Interviewer: The target is an Actinomycetota coenzyme Q-binding protein with a COQ10 START domain: MTAILCSPRPRYASRMPVLSKTVEVTADAASIMAIVADIERYPEWNEGVKGAWVLARYDDGRPSQVRLDTAVQGIEGTYIHAVYYPGENQIQTVMQQGELFAKQEQLFSVVATGAASLLTVDMDVQVTMPVPEPMVKMLLNNVLEHLAENLKQRAEQLAAS

The starting design is a 93-residue minibinder: SLAVRDFKMLLMAIGVMVNEVEDPEPDLREFTRVAVENMNDEDTEEFLRLVREAYEREARKAGTPSEKKIVEMLRIVIDVAKEEWREKRAREG

How does it sit?

Designer: Every structure and outcome here is a prediction, unsupported by experiment. The binder's first helix lays Met9, Met12, Ala13, Val16 and Met17 across a largely nonpolar target surface, including strand residues Val72 and Ile75 and helix residues Met135, Met138 and Leu139. From its second helix, Phe31, Val34 and Asn38 meet the target loop around Pro130 and Pro132.

Interviewer: What does Met9→Leu + Met12→Arg do to the binder?

Designer: It is computed to be strongly unfavorable, and no reliable pose emerges. Both methionines touch nonpolar residues, with Met12 against the target's Val72, Ile75 and Leu139. Burying a charge there is probably costly, though either substitution could contribute.

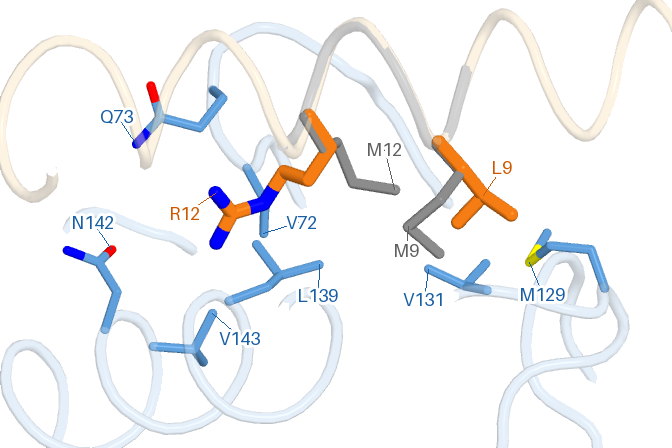
Met9→Leu + Met12→Arg is overlaid on the earlier pose near target Val72, Met129 and Leu139, with old side chains gray, new ones orange and target residues blue. Each close-up shows one of several predicted models, with close polar atoms joined by dashes; a bond that most other predictions lack is treated as absent in the text.

Interviewer: And Met12→Phe + Leu28→Tyr?

Designer: That gives a poorer predicted binder, with uncertain placement. A rigid ring may not fit where methionine bends, but Leu28, which only grazes target Met135 from the second helix, changes too.

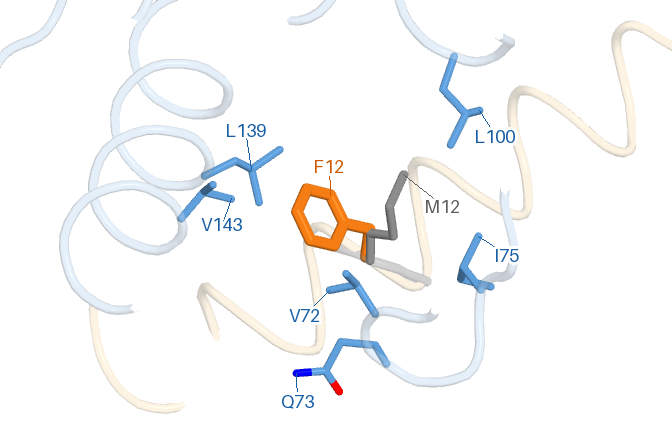
Met12→Phe is shown beside target Val72, Ile75 and Leu139.

Interviewer: What about Met12→Gln alone?

Designer: This step is computed to be highly unfavorable, again without a dependable pose. Glutamine is about methionine's size but polar, suggesting that this patch needs a hydrophobic side chain.

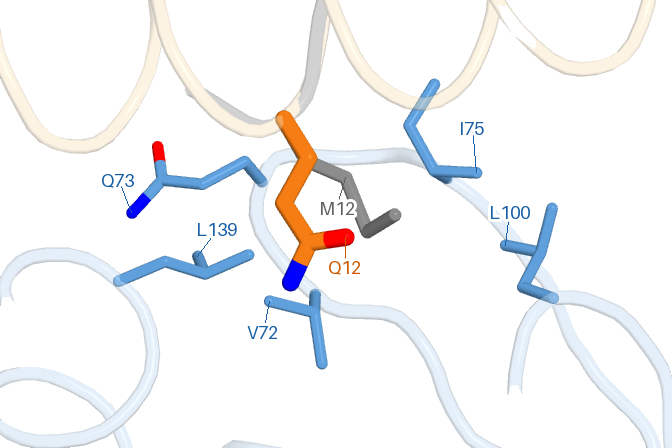
Met12→Gln is overlaid on the earlier pose near target Val72, Ile75 and Leu139.

Interviewer: In the second helix, Phe31→Ala?

Designer: It is a poorer predicted binder, and its position is unresolved. The ring covers the target's Val131, Pro132 and Met135, which a methyl group probably cannot do.

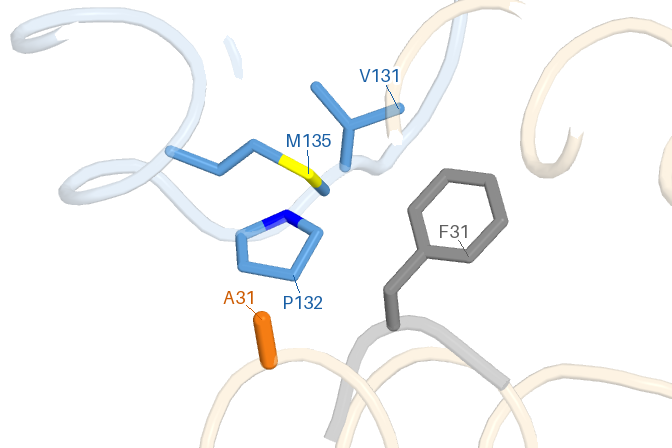
Phe31→Ala appears with target Val131, Pro132 and Met135.

Interviewer: How does Met17→Pro fare?

Designer: The computed effect is very unfavorable. Met17 rests on target Met135 and Met138, while the variant has no trustworthy pose. Proline lacks a backbone hydrogen-bond donor and may distort the first helix.

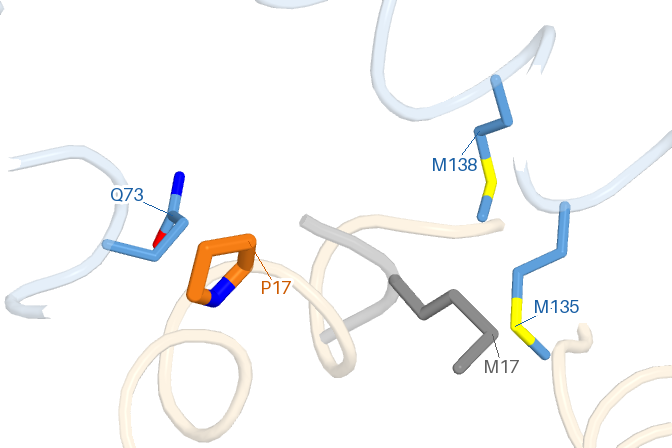
Met17→Pro is overlaid on the earlier pose near target Met135 and Met138.

Interviewer: And Ala13→Ile?

Designer: It makes a much better predicted binder and becomes the baseline. Both residues touch target Met135, but the larger isoleucine plausibly fills the space more snugly. Contacts shift elsewhere: binder Arg5 and Lys8 gain target Leu100 and binder Asp27 gains Met135, while binder Met9, Met17 and Val21 lose some packing.

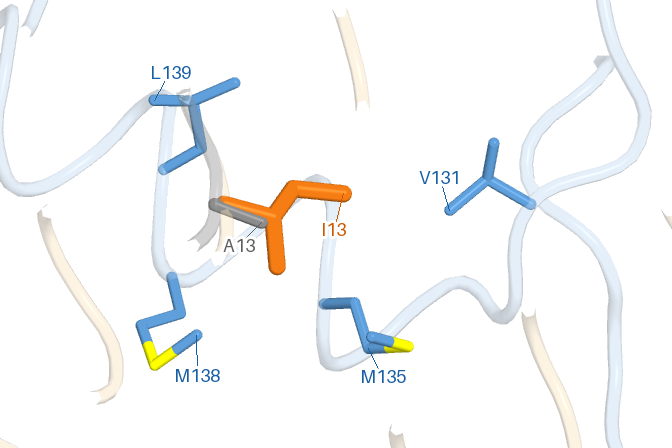
Ala13→Ile is shown among target Met135, Met138 and Leu139.

Interviewer: What comes of Leu11→Ile + Gly15→Tyr?

Designer: Predicted binding is about the same, so the baseline stays. Position 11 keeps target Ile75, and tyrosine leans on target Gln73, which glycine hardly reaches. Binder Met12 and Val16 lose Gln73, perhaps cancelling any gain.

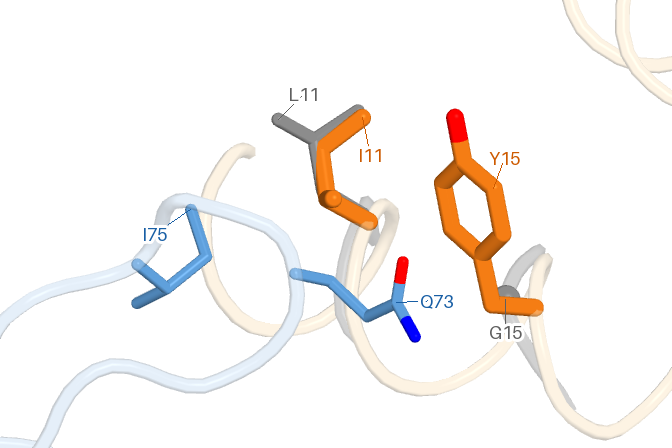
Leu11→Ile + Gly15→Tyr appears beside target Gln73 and Ile75.

Interviewer: And Ile13→Gly?

Designer: That is computed to be sharply unfavorable. Contact with target Met135 almost vanishes, supporting the idea that this position needs bulk. Glycine may also loosen the helix.

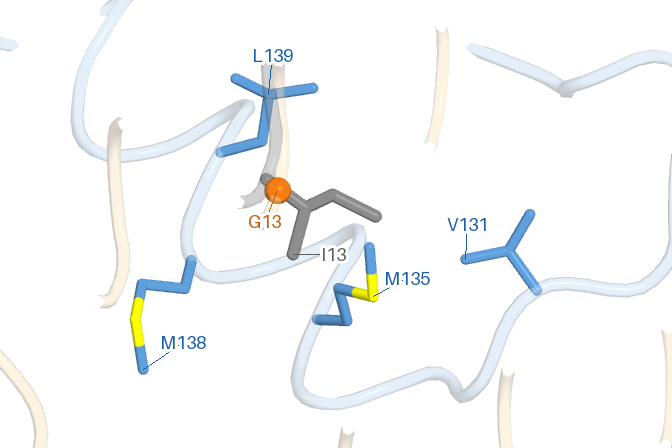
Ile13→Gly is shown with target Met135, Met138 and Leu139.

Interviewer: How about Phe7→Tyr + Ile13→Leu?

Designer: The pair is a poorer predicted binder. Leucine keeps target Met135 and adds Leu139, and position 7 has no lasting contact either way, so contacts don't explain the drop. Isoleucine's shape may matter, but this step doesn't isolate it.

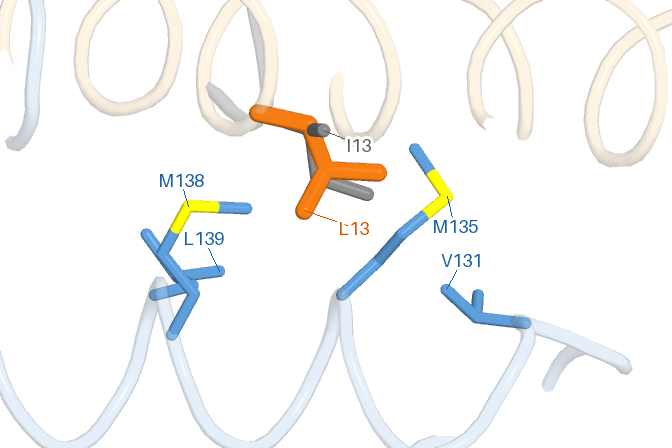
Ile13→Leu appears near target Met135 and Leu139.

Interviewer: What happens with Met12→Leu + Gly15→Ser?

Designer: It is computed to be neutral and isn't kept. Leucine holds the target's Val72 and Leu139 but gives up Gln73 and Ile75, while serine picks up Gln73. Another aliphatic residue seems tolerable at 12, at least in this pairing.

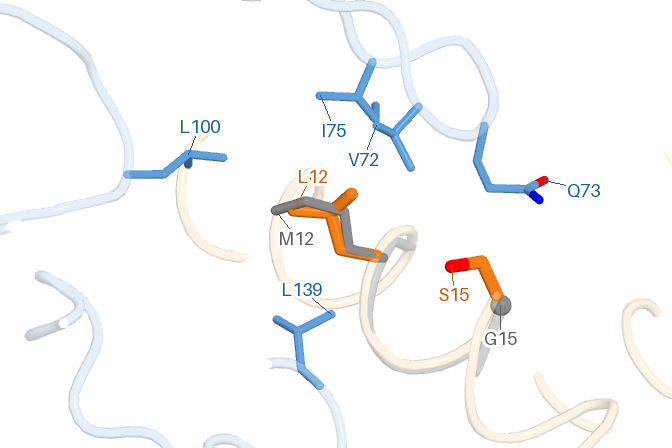
Met12→Leu + Gly15→Ser is shown with target Val72, Gln73, Ile75 and Leu139.

Interviewer: And Phe7→Leu + Met9→Ile?

Designer: This is a better predicted binder, and both substitutions join the baseline. Position 7 still has no stable target contact, and Ile9 keeps target Met129 but loses Val127. The contacts offer no clear reason, and neither substitution can take sole credit.

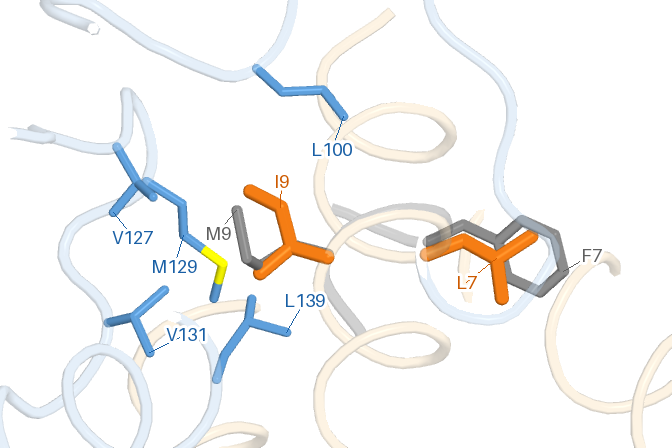
Phe7→Leu + Met9→Ile appears with target Val127, Met129 and Val131.

Interviewer: What does Asp6→Met do?

Designer: It is computed to be favorable and is carried forward. Aspartate touches only target Met129, whereas methionine extends along that loop to Pro130 and Val131. A flexible hydrophobic chain probably suits this stretch better than a charge. Binder Arg5 also gains a hydrogen bond to target Thr128.

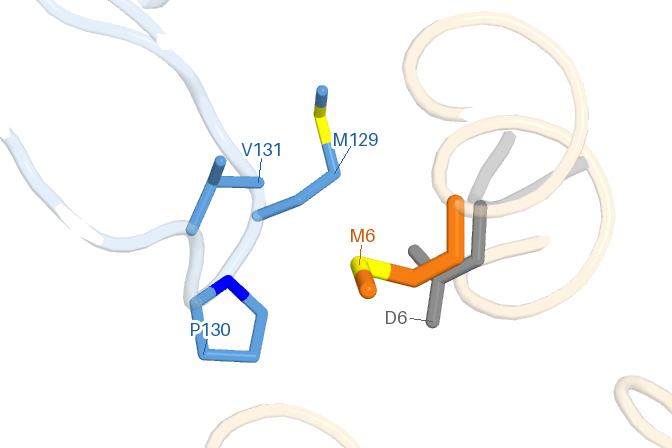
Asp6→Met is shown along target Met129, Pro130 and Val131.

Interviewer: And Gly15→Asp + Met17→Leu?

Designer: Together they are computed to be unfavorable. Aspartate reaches target Gln73, but leucine keeps only target Met138, and both it and binder Ile13 lose Met135. Uncovering that methionine may be the cost, though the substitutions aren't separated.

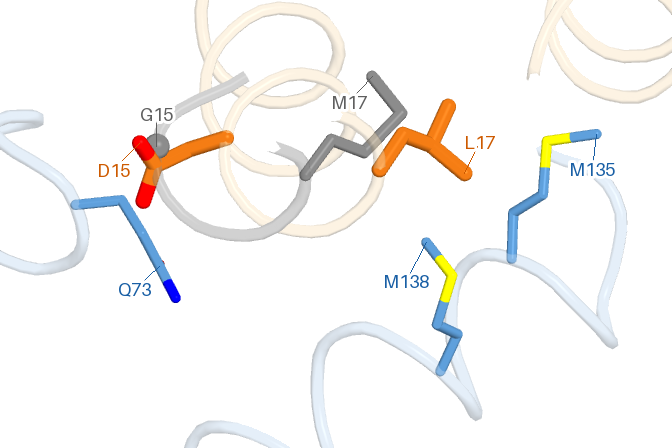
Gly15→Asp + Met17→Leu appears with target Gln73, Met135 and Met138.

Interviewer: What about Asp27→Thr?

Designer: Predicted binding hardly moves, and the baseline keeps aspartate. Either residue touches target Met135 from the second helix, so the charge seems dispensable.

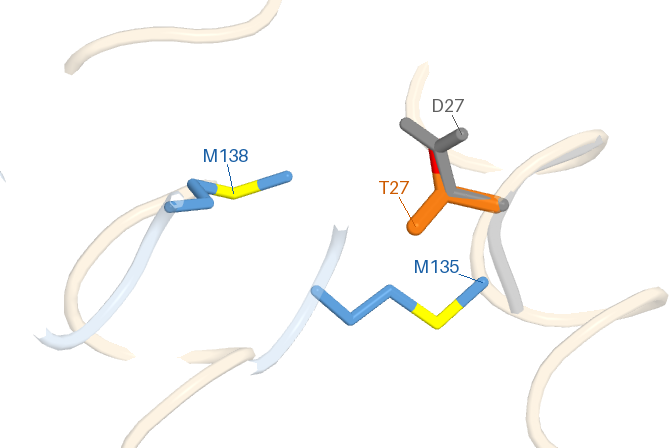
Asp27→Thr is shown near target Met135 and Met138.

Interviewer: And Phe31→Val?

Designer: It is a comparable predicted binder, so phenylalanine stays. Valine retains target Met135 and trades Val131 for Pro132. Given alanine's result in the starting design, some nonpolar bulk may matter more than an aromatic ring.

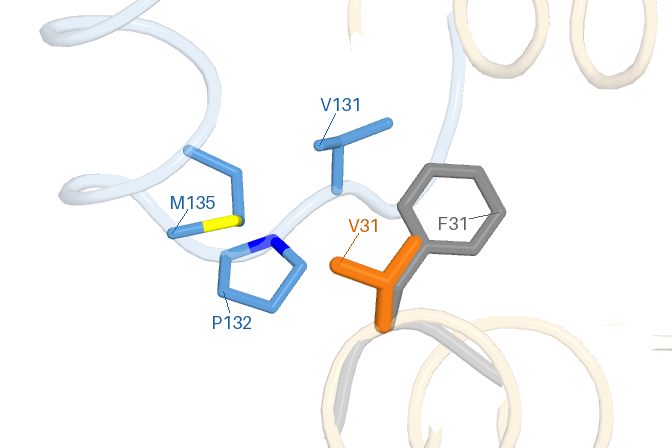
Phe31→Val appears beside target Val131, Pro132 and Met135.

Interviewer: How does Met17→Ser + Asn38→Ile turn out?

Designer: It is a far poorer predicted binder. Serine loses target Met135 and only brushes Met138, while position 38 keeps target Pro130. Lost hydrophobic cover at 17 is a plausible but unisolated cause; binder Arg5's hydrogen bond also disappears.

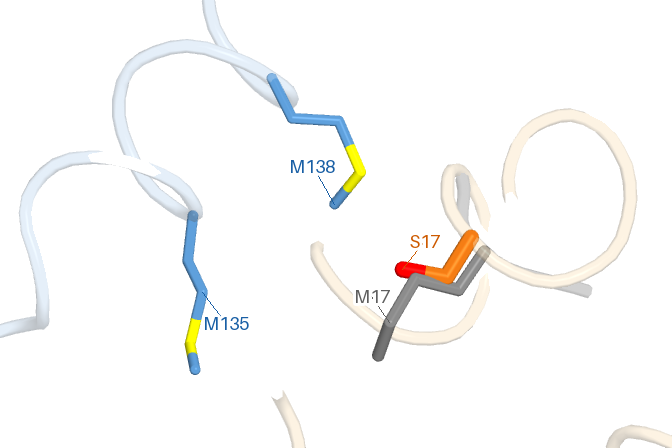
Met17→Ser is shown with target Met135 and Met138.

Interviewer: And Ile13→Met + Phe31→Leu?

Designer: That combination is computed to be strongly unfavorable. Methionine keeps the target Met135 and Leu139 contacts that Ile13 now makes, but leucine loses target Val131. Binder Arg5 and Met6 also shed loop contacts, hinting at a shifted fit that either substitution could cause.

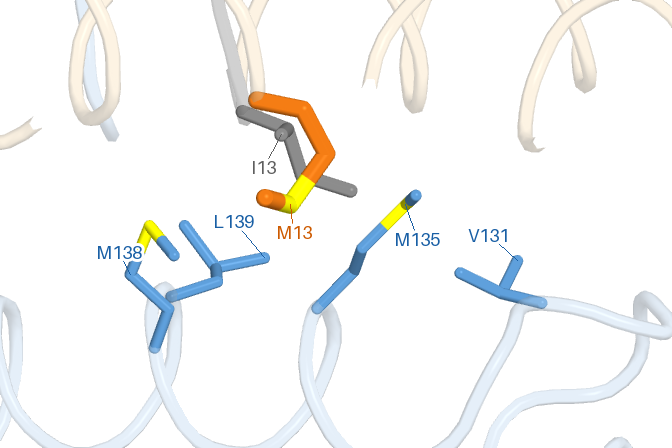
Ile13→Met appears among target Val131, Met135 and Leu139.

Interviewer: Which design is best overall?

Designer: The baseline carrying Asp6→Met + Phe7→Leu + Met9→Ile + Ala13→Ile, a far better predicted binder than the start, with a confidently modelled interface: SLAVRMLKILLMIIGVMVNEVEDPEPDLREFTRVAVENMNDEDTEEFLRLVREAYEREARKAGTPSEKKIVEMLRIVIDVAKEEWREKRAREG

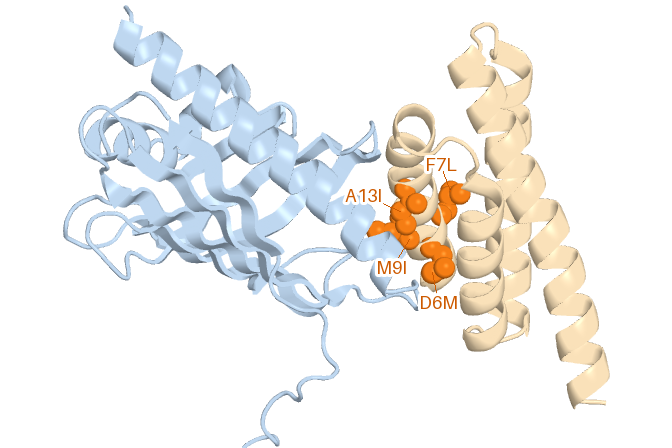
The whole complex shows the target in pale blue and the binder in pale orange, with side chains that differ from the start as orange spheres.

Interviewer: What does this target want from a binder?

Designer: The predictions favor a well-fitted hydrophobic face. Isoleucine at binder position 13, against target Met135 and Leu139, brings the largest gain, and methionine at 6 adds cover over the target's Met129 to Val131. Alongside them, the favored binder has methionine or possibly leucine at 12, methionine at 17, phenylalanine or valine at 31, and Ile9 paired with Leu7. At the edges, binder Lys8 forms a salt bridge with target Glu99, and binder Arg5 and Glu20 hydrogen-bond to target Thr128 and Asn142 respectively, though no step tests them.

The predictions disfavor a polar residue at 12, glycine at 13, proline at 17 and alanine at 31. Evidence from paired substitutions also argues, less firmly, against phenylalanine at 12, leucine or methionine at 13, and serine or leucine at 17.